Antibody Fv variants against the mercuric resistance operon regulatory protein

The target was the mercuric resistance operon regulatory protein: MPSMIMRIGELAKSAGVSVETVRYYQRRGLLDIPERPYGENRHYSTSHRDRLYFIKRAQALGFTLSEISSLLELSASDCAEVESVANRKLLLVREKLNDLAKIEAVLEQAVASCKDRKPYEGCPIIESLIEEKN

The starting Fv, numbered sequentially along its heavy chain (HC) and light chain (LC), was: VH: QVQLVQSGAEVKKPGSSVKVSCKASGYSFTAFRISWVRQAPGQGLEYLGIINQVLEWINYNEKFKGRVTITADKSTSTAYMELSSLRSEDTAVYYCARLLPGTAGGRRRREVWGQGTMVTVSS VL: DVVMTQSPLSLPVTLGQPASISCRSSQSLLFDDYLNFLYWFQQRPGQSPRRLIYEASNLDSGVPDRFSGSGSGTDFTLKISRVEAEDVGVYYCMQGQQIPKTFGQGTKLEIK

The predicted pose of the binder on its target:
Amino acid sequence: MPSMIMRIGELAKSAGVSVETVRYYQRRGLLDIPERPYGENRHYSTSHRDRLYFIKRAQALGFTLSEISSLLELSASDCAEVESVANRKLLLVREKLNDLAKIEAVLEQAVASCKDRKPYEGCPIIESLIEEKN
Amino acid sequence: QVQLVQSGAEVKKPGSSVKVSCKASGYSFTAFRISWVRQAPGQGLEYLGIINQVLEWINYNEKFKGRVTITADKSTSTAYMELSSLRSEDTAVYYCARLLPGTAGGRRRREVWGQGTMVTVSS
Amino acid sequence: DVVMTQSPLSLPVTLGQPASISCRSSQSLLFDDYLNFLYWFQQRPGQSPRRLIYEASNLDSGVPDRFSGSGSGTDFTLKISRVEAEDVGVYYCMQGQQIPKTFGQGTKLEIK
């Protein structure tokens, strides 16, 4: 596919973030800072946009920026290291999936309990969530 | 193993052209930009230009405008630098390099230089 | 073009003694108030250049900690705390903020 050339404002807009957020990720070393061409603003690519999508989604799933940095390092590893690094990253992902599955089960139980609610009783959904069933 | 391997030494006459190749291995060729730098005997380093293989743009040092052509072949993971209308002052070692200032990988990844290609321009 | 000026151009040093190389740029290399696009390279006799310091003060992988970089904006310094025989060579600063990337003239470090 042809690569697109974007300025930082267009890059931010395409990923649904502010320019300040793009600069913050650059400061944290999560996104590169391309060289400035003579007489022009810095050019960004679809590769930068895709990385922003990944960072944004990983944060929404509860990954820390340090964990995200670790995930992004896979492309820098040689072939001999890739399996070891990928396995460590898989463990992190599986922990998050397991936590989300637990939350799903609690909510399913709470919804089911709410359907059996009788008049004059509290809402089972609220009571289940307050108990913090893990 | 990350490597940049350059073509061999060349002897050229004034007014002719030279094309130096730079074959990359051990990494994804399109993940990093390739720069070209030269060094005349007993002199310092001089930047010629850079190619971004993904964005397909090239920036040249204006000093060499019209004489330097930088290209890449993604299928062979090879970058090329061609210098035309050669003069005796173009006698130098020509390097390709993966120089990473300002890229996300540059802070955490090793920069890599080719071994250099001696180009001698004499009558 | 951004002009990079090194001092001194020739630096004879006694083994075990410190060495200091200055680099000045004609324009600020400071990006967004935190990052300086300044790099230090070493070229040993007969070899390709090797990066020692990136972004003014960060030591590259495999570089001995007797090397350090400092400075910001337009004035930068490379220091070797105790010079060893293997440190002989030419040292270059380079700016990476604006194309064309430009190098200093080089500083030739020699053992007395």

Every structure and effect reported here was computed rather than measured.

Round 1 flagged LC I99->L for a possible large affinity gain. The starting Fv had no reliable placement on the target. In the variant, this CDR-L3 leucine lay against target loop residues E35, R36 and P37, and its backbone hydrogen-bonded to those of target R36 and Y38. Leucine branches farther from the backbone than isoleucine, which may have let the two main chains meet. This variant became the reference.

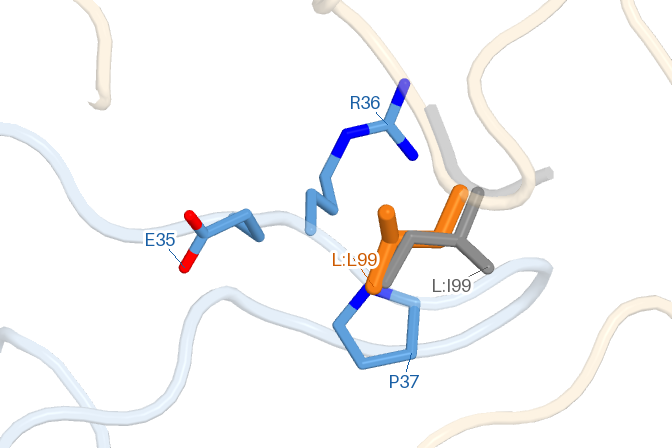
LC I99->L beside target E35, R36 and P37, with the old side chain gray, the new one orange and target residues blue. Each close-up shows one of several predicted models, with close polar atoms joined by dashes; a bond that most other predictions lack is treated as absent in the text.

In round 2, with LC Y34->H in place, predicted binding was far weaker than for the reference. The CDR-L1 tyrosine had rested against target helix residue R27 and hydrogen-bonded to its backbone. The variant could not be placed with confidence, perhaps because histidine was too short to make that bond. Tyrosine stayed.

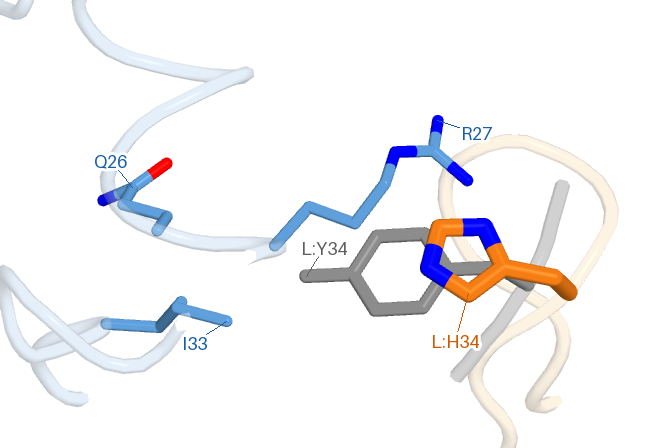
LC Y34->H laid onto the reference pose, near target Q26, R27 and I33.

The round 3 variant, LC F31->E, was predicted to bind less tightly than the reference. The CDR-L1 ring had contacted target R23, I33 and R42, whereas glutamate made only a salt bridge to R42. The pose shifted: LC D32 gained a salt bridge to target R23, while HC contacts with target D78 and C79 disappeared. Charge pairing apparently did not replace the ring's broad packing, and phenylalanine was kept.

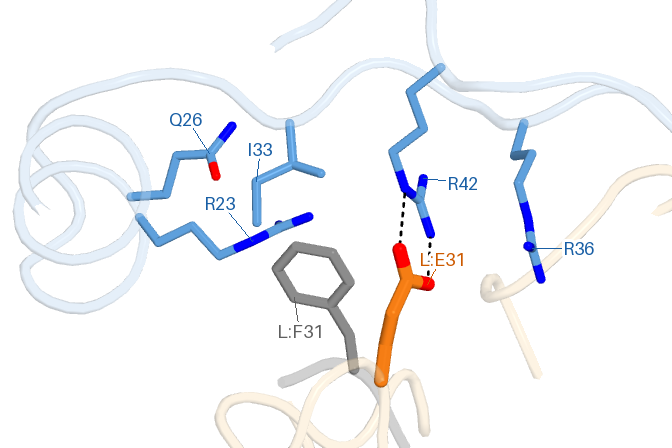
LC F31->E with target R23, Q26, I33, R36 and R42.

Round 4 annotated HC R109->F + LC Q98->Y as affinity-reducing in the prediction. HC position 109, in CDR-H3, touched target A76 before and after. In CDR-L3, glutamine had hydrogen-bonded to target R36 and leaned on target Y38, while tyrosine only lay against R36. Among other changes, HC R33 and I50 lost their packing with target E35. The cost could not be assigned to either mutation, and both were dropped.

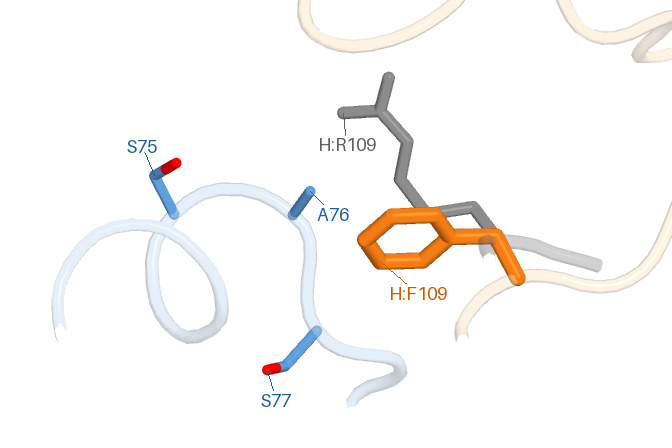
HC R109->F with target S75, A76 and S77.

Round 5 flagged HC I50->R + HC G102->M for a possible large affinity loss. In CDR-H2, I50 had sat against target E35, and in CDR-H3, G102 had grazed target D32 and I33. No dependable pose emerged for the variant. Either longer side chain may have crowded this target loop, and neither was kept.

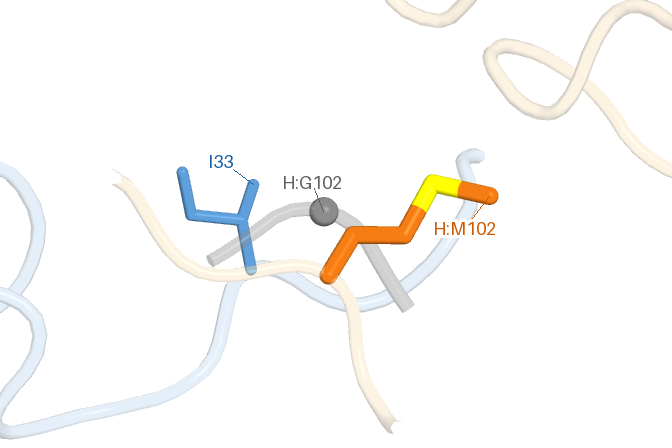
HC G102->M beside target I33.

With LC F37->D in place for round 6, modelled binding was far weaker than for the reference. The CDR-L1 phenylalanine had covered target I33, and the variant had no clear binding position. A short, charged side chain was probably a poor partner for that hydrophobic residue. The reference stood.

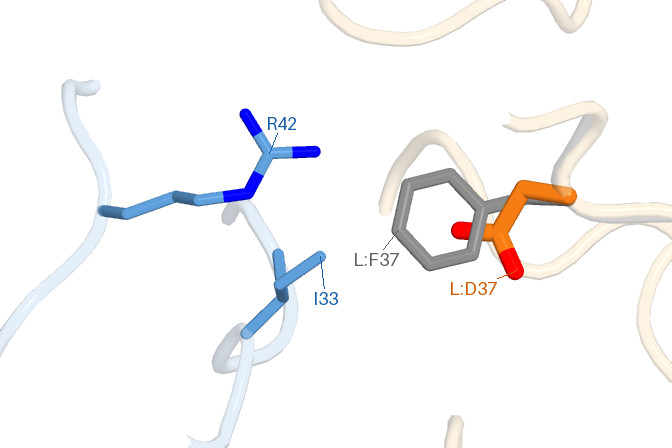
LC F37->D with target I33 and R42.

In round 7, the complex with the HC P101->V variant was predicted to be tighter than the reference complex. Both residues only brushed target I33 and E35, so direct contact explained little. Nearby in CDR-H3, however, A104 gained packing with target L31 and D32 and a backbone hydrogen bond to the latter, while HC R33 lost its salt bridge to that aspartate. Removing proline's backbone constraint may have let the loop settle closer. This variant became the reference.

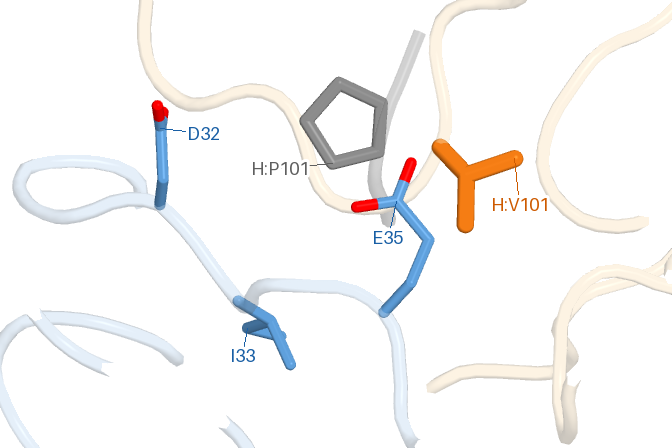
HC P101->V with target D32, I33 and E35.

The computed annotation for round 8, HC V54->D + HC R109->K, was affinity-enhancing. In CDR-H2, valine had scarcely reached target S3. Aspartate hydrogen-bonded to target S3, S45 and S47 and also paired backbone to backbone with S3. Lysine touched target A76 more lightly than arginine had. A carboxylate suits a cluster of serine hydroxyls, but neither mutation was tested alone. Both were carried into the new reference.

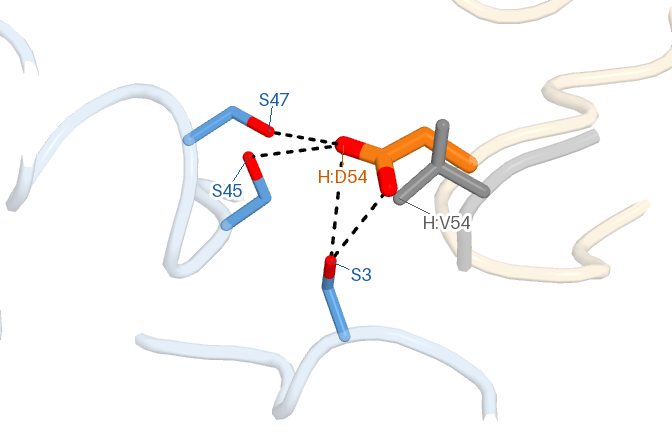
HC V54->D with target S3, S45 and S47.

Round 9 flagged HC D54->N + LC Y34->L for a possible large affinity loss. The variant gave no trustworthy pose. Asparagine may have accepted hydrogen bonds from the target serines less well, and leucine had no hydroxyl to offer the backbone of target R27. Since replacing LC Y34 alone had been very costly in round 2, the effect of asparagine remained unclear. Both were discarded.

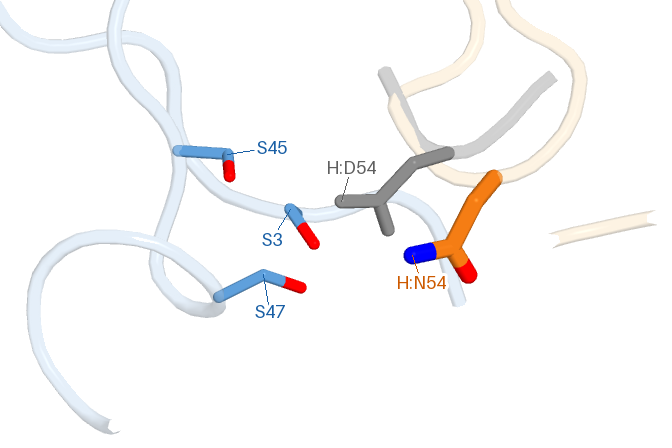
HC D54->N laid onto the reference pose, near target S3, S45 and S47.

In round 10, with LC L99->K in place, binding was expected to be far weaker than for the reference. Leucine's packing against target E35, R36 and P37 and its backbone bond to R36 gave way to glancing contacts. HC R33 also lost its salt bridge to target E35. The site seemed to need leucine's nonpolar shape more than a positive charge near that glutamate, and leucine stayed.

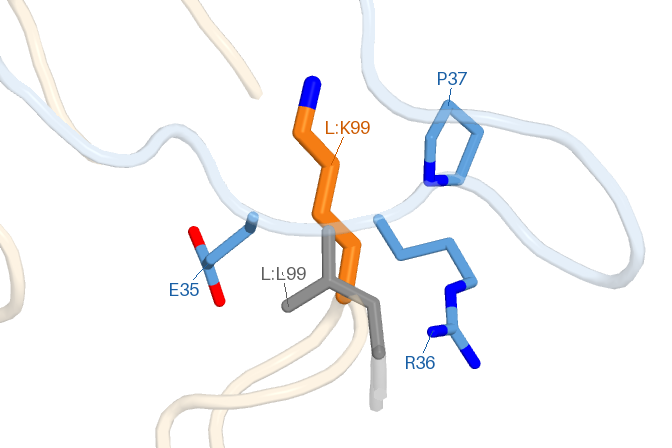
LC L99->K with target E35, R36 and P37.

The round 11 variant, HC E56->Y, was predicted to bind about as tightly as the reference. The CDR-H2 glutamate had touched target P2, while tyrosine found no lasting partner. That contact near the target's N terminus therefore appeared dispensable. The mutation was not carried forward.

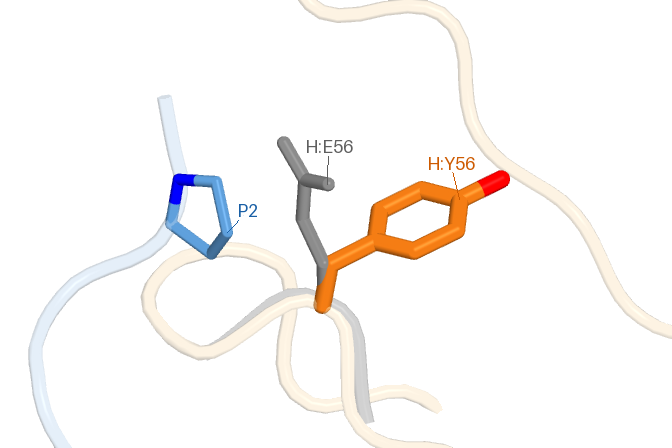
HC E56->Y beside target P2.

Round 12 annotated HC A104->I + LC K101->Q as strongly affinity-reducing in the prediction. Alanine had fitted against target L30, L31 and D32. In a shifted pose, isoleucine instead made a backbone hydrogen bond to target R51, and HC G105 lost its bond to target G29. In CDR-L3, glutamine gave up lysine's salt bridge to target E35. Added bulk, lost charge or both could have been responsible, and the reference stood.

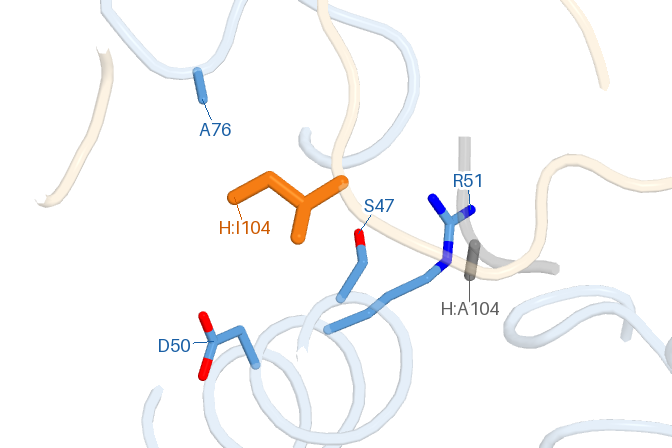
HC A104->I with target S47, D50, R51 and A76, the old binder laid onto the new pose.

Round 13 flagged LC Q98->D + LC L99->Y for a possible large affinity loss. Aspartate traded packing with target Y38 for a salt bridge to target R36. Tyrosine merely skimmed target Y38, losing leucine's hold on target E35 through P37. This resembled round 10, though the two mutations were not separated. Neither was kept.

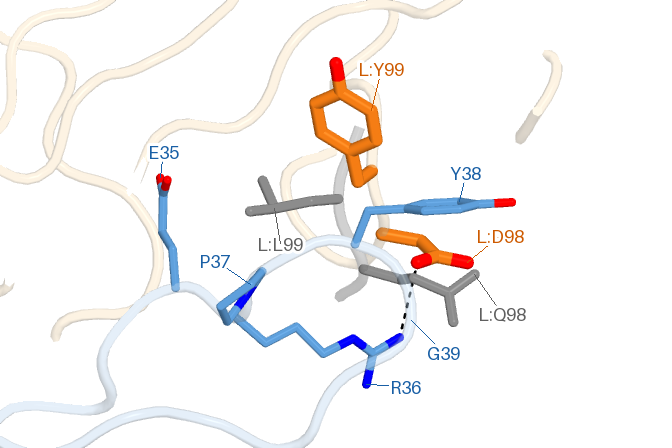
LC Q98->D + LC L99->Y with target E35, R36, P37, Y38 and G39.

With LC Q98->E in place for round 14, predicted binding was about the same as for the reference. Glutamate kept the contact with target Y38 and added a salt bridge to target R36. The cost of stripping water from the charges may have offset their attraction. Glutamine was retained.

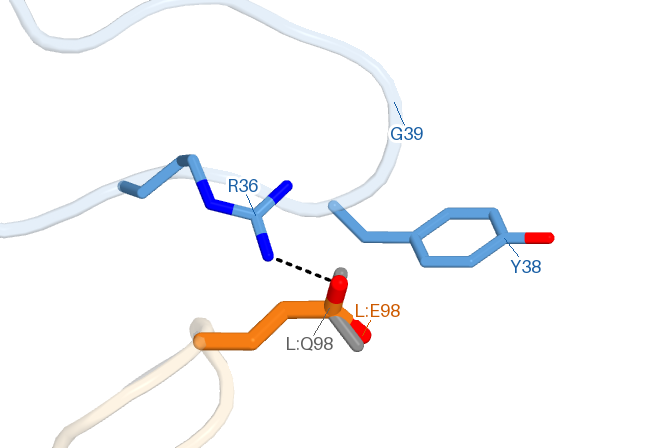
LC Q98->E with target R36, Y38 and G39.

In round 15, the HC G105->Q + LC D32->Q variant was predicted to bind far less tightly than the reference. The CDR-H3 glycine had bonded backbone to backbone with target G29, while the CDR-L1 aspartate had only grazed target R23 and R27. The variant had no convincing placement. CDR-H3 may have needed glycine's small size or flexibility, but the LC mutation could also have contributed. Both were dropped.

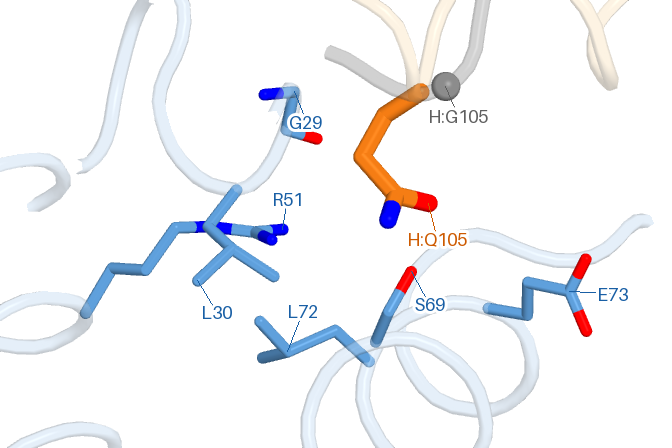
HC G105->Q laid onto the reference pose, near target G29, L30, R51, S69, L72 and E73.

The best design overall was the round 8 variant, carrying LC I99->L + HC P101->V + HC V54->D + HC R109->K. It ranked far above the start, and its interface was predicted with moderate confidence: VH: QVQLVQSGAEVKKPGSSVKVSCKASGYSFTAFRISWVRQAPGQGLEYLGIINQDLEWINYNEKFKGRVTITADKSTSTAYMELSSLRSEDTAVYYCARLLVGTAGGRRKREVWGQGTMVTVSS VL: DVVMTQSPLSLPVTLGQPASISCRSSQSLLFDDYLNFLYWFQQRPGQSPRRLIYEASNLDSGVPDRFSGSGSGTDFTLKISRVEAEDVGVYYCMQGQQLPKTFGQGTKLEIK

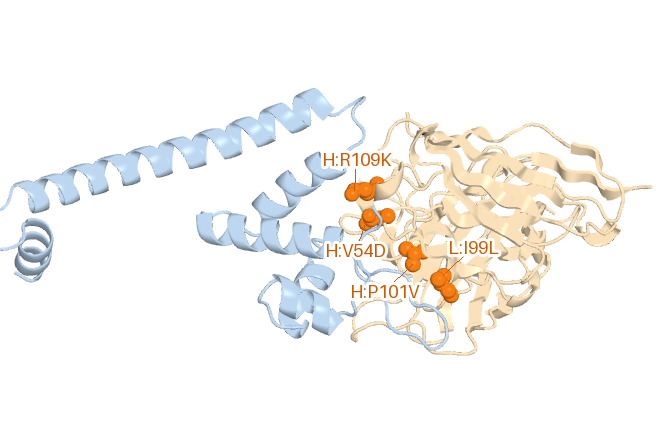
The final complex, with the target pale blue, the binder pale orange and side chains that differ from the start as orange spheres.

The predictions favored a binder that gripped the target loop from G29 to Y38. On the LC, that meant leucine at 99 against target E35 through P37, phenylalanines at 31 and 37 over target I33, and tyrosine at 34 reaching the nearby target R27. On the HC, they favored valine over proline at 101. With support only from paired mutations, they also favored small residues at HC 102, 104 and 105 for close backbone bonding, aspartate at HC 54 among the target serines, and HC I50 and LC K101 beside target E35. HC R33 and R108 supplied salt bridges to target E35 and E73, and HC L55 and W57 added hydrophobic packing, but these four were never varied.

The predictions disfavored putting charge at LC 31, 37 or 99, shortening LC Y34 and, less certainly, enlarging the small CDR-H3 residues. HC 56 tolerated tyrosine and LC 98 tolerated glutamate, but an added salt bridge alone brought no predicted gain in affinity.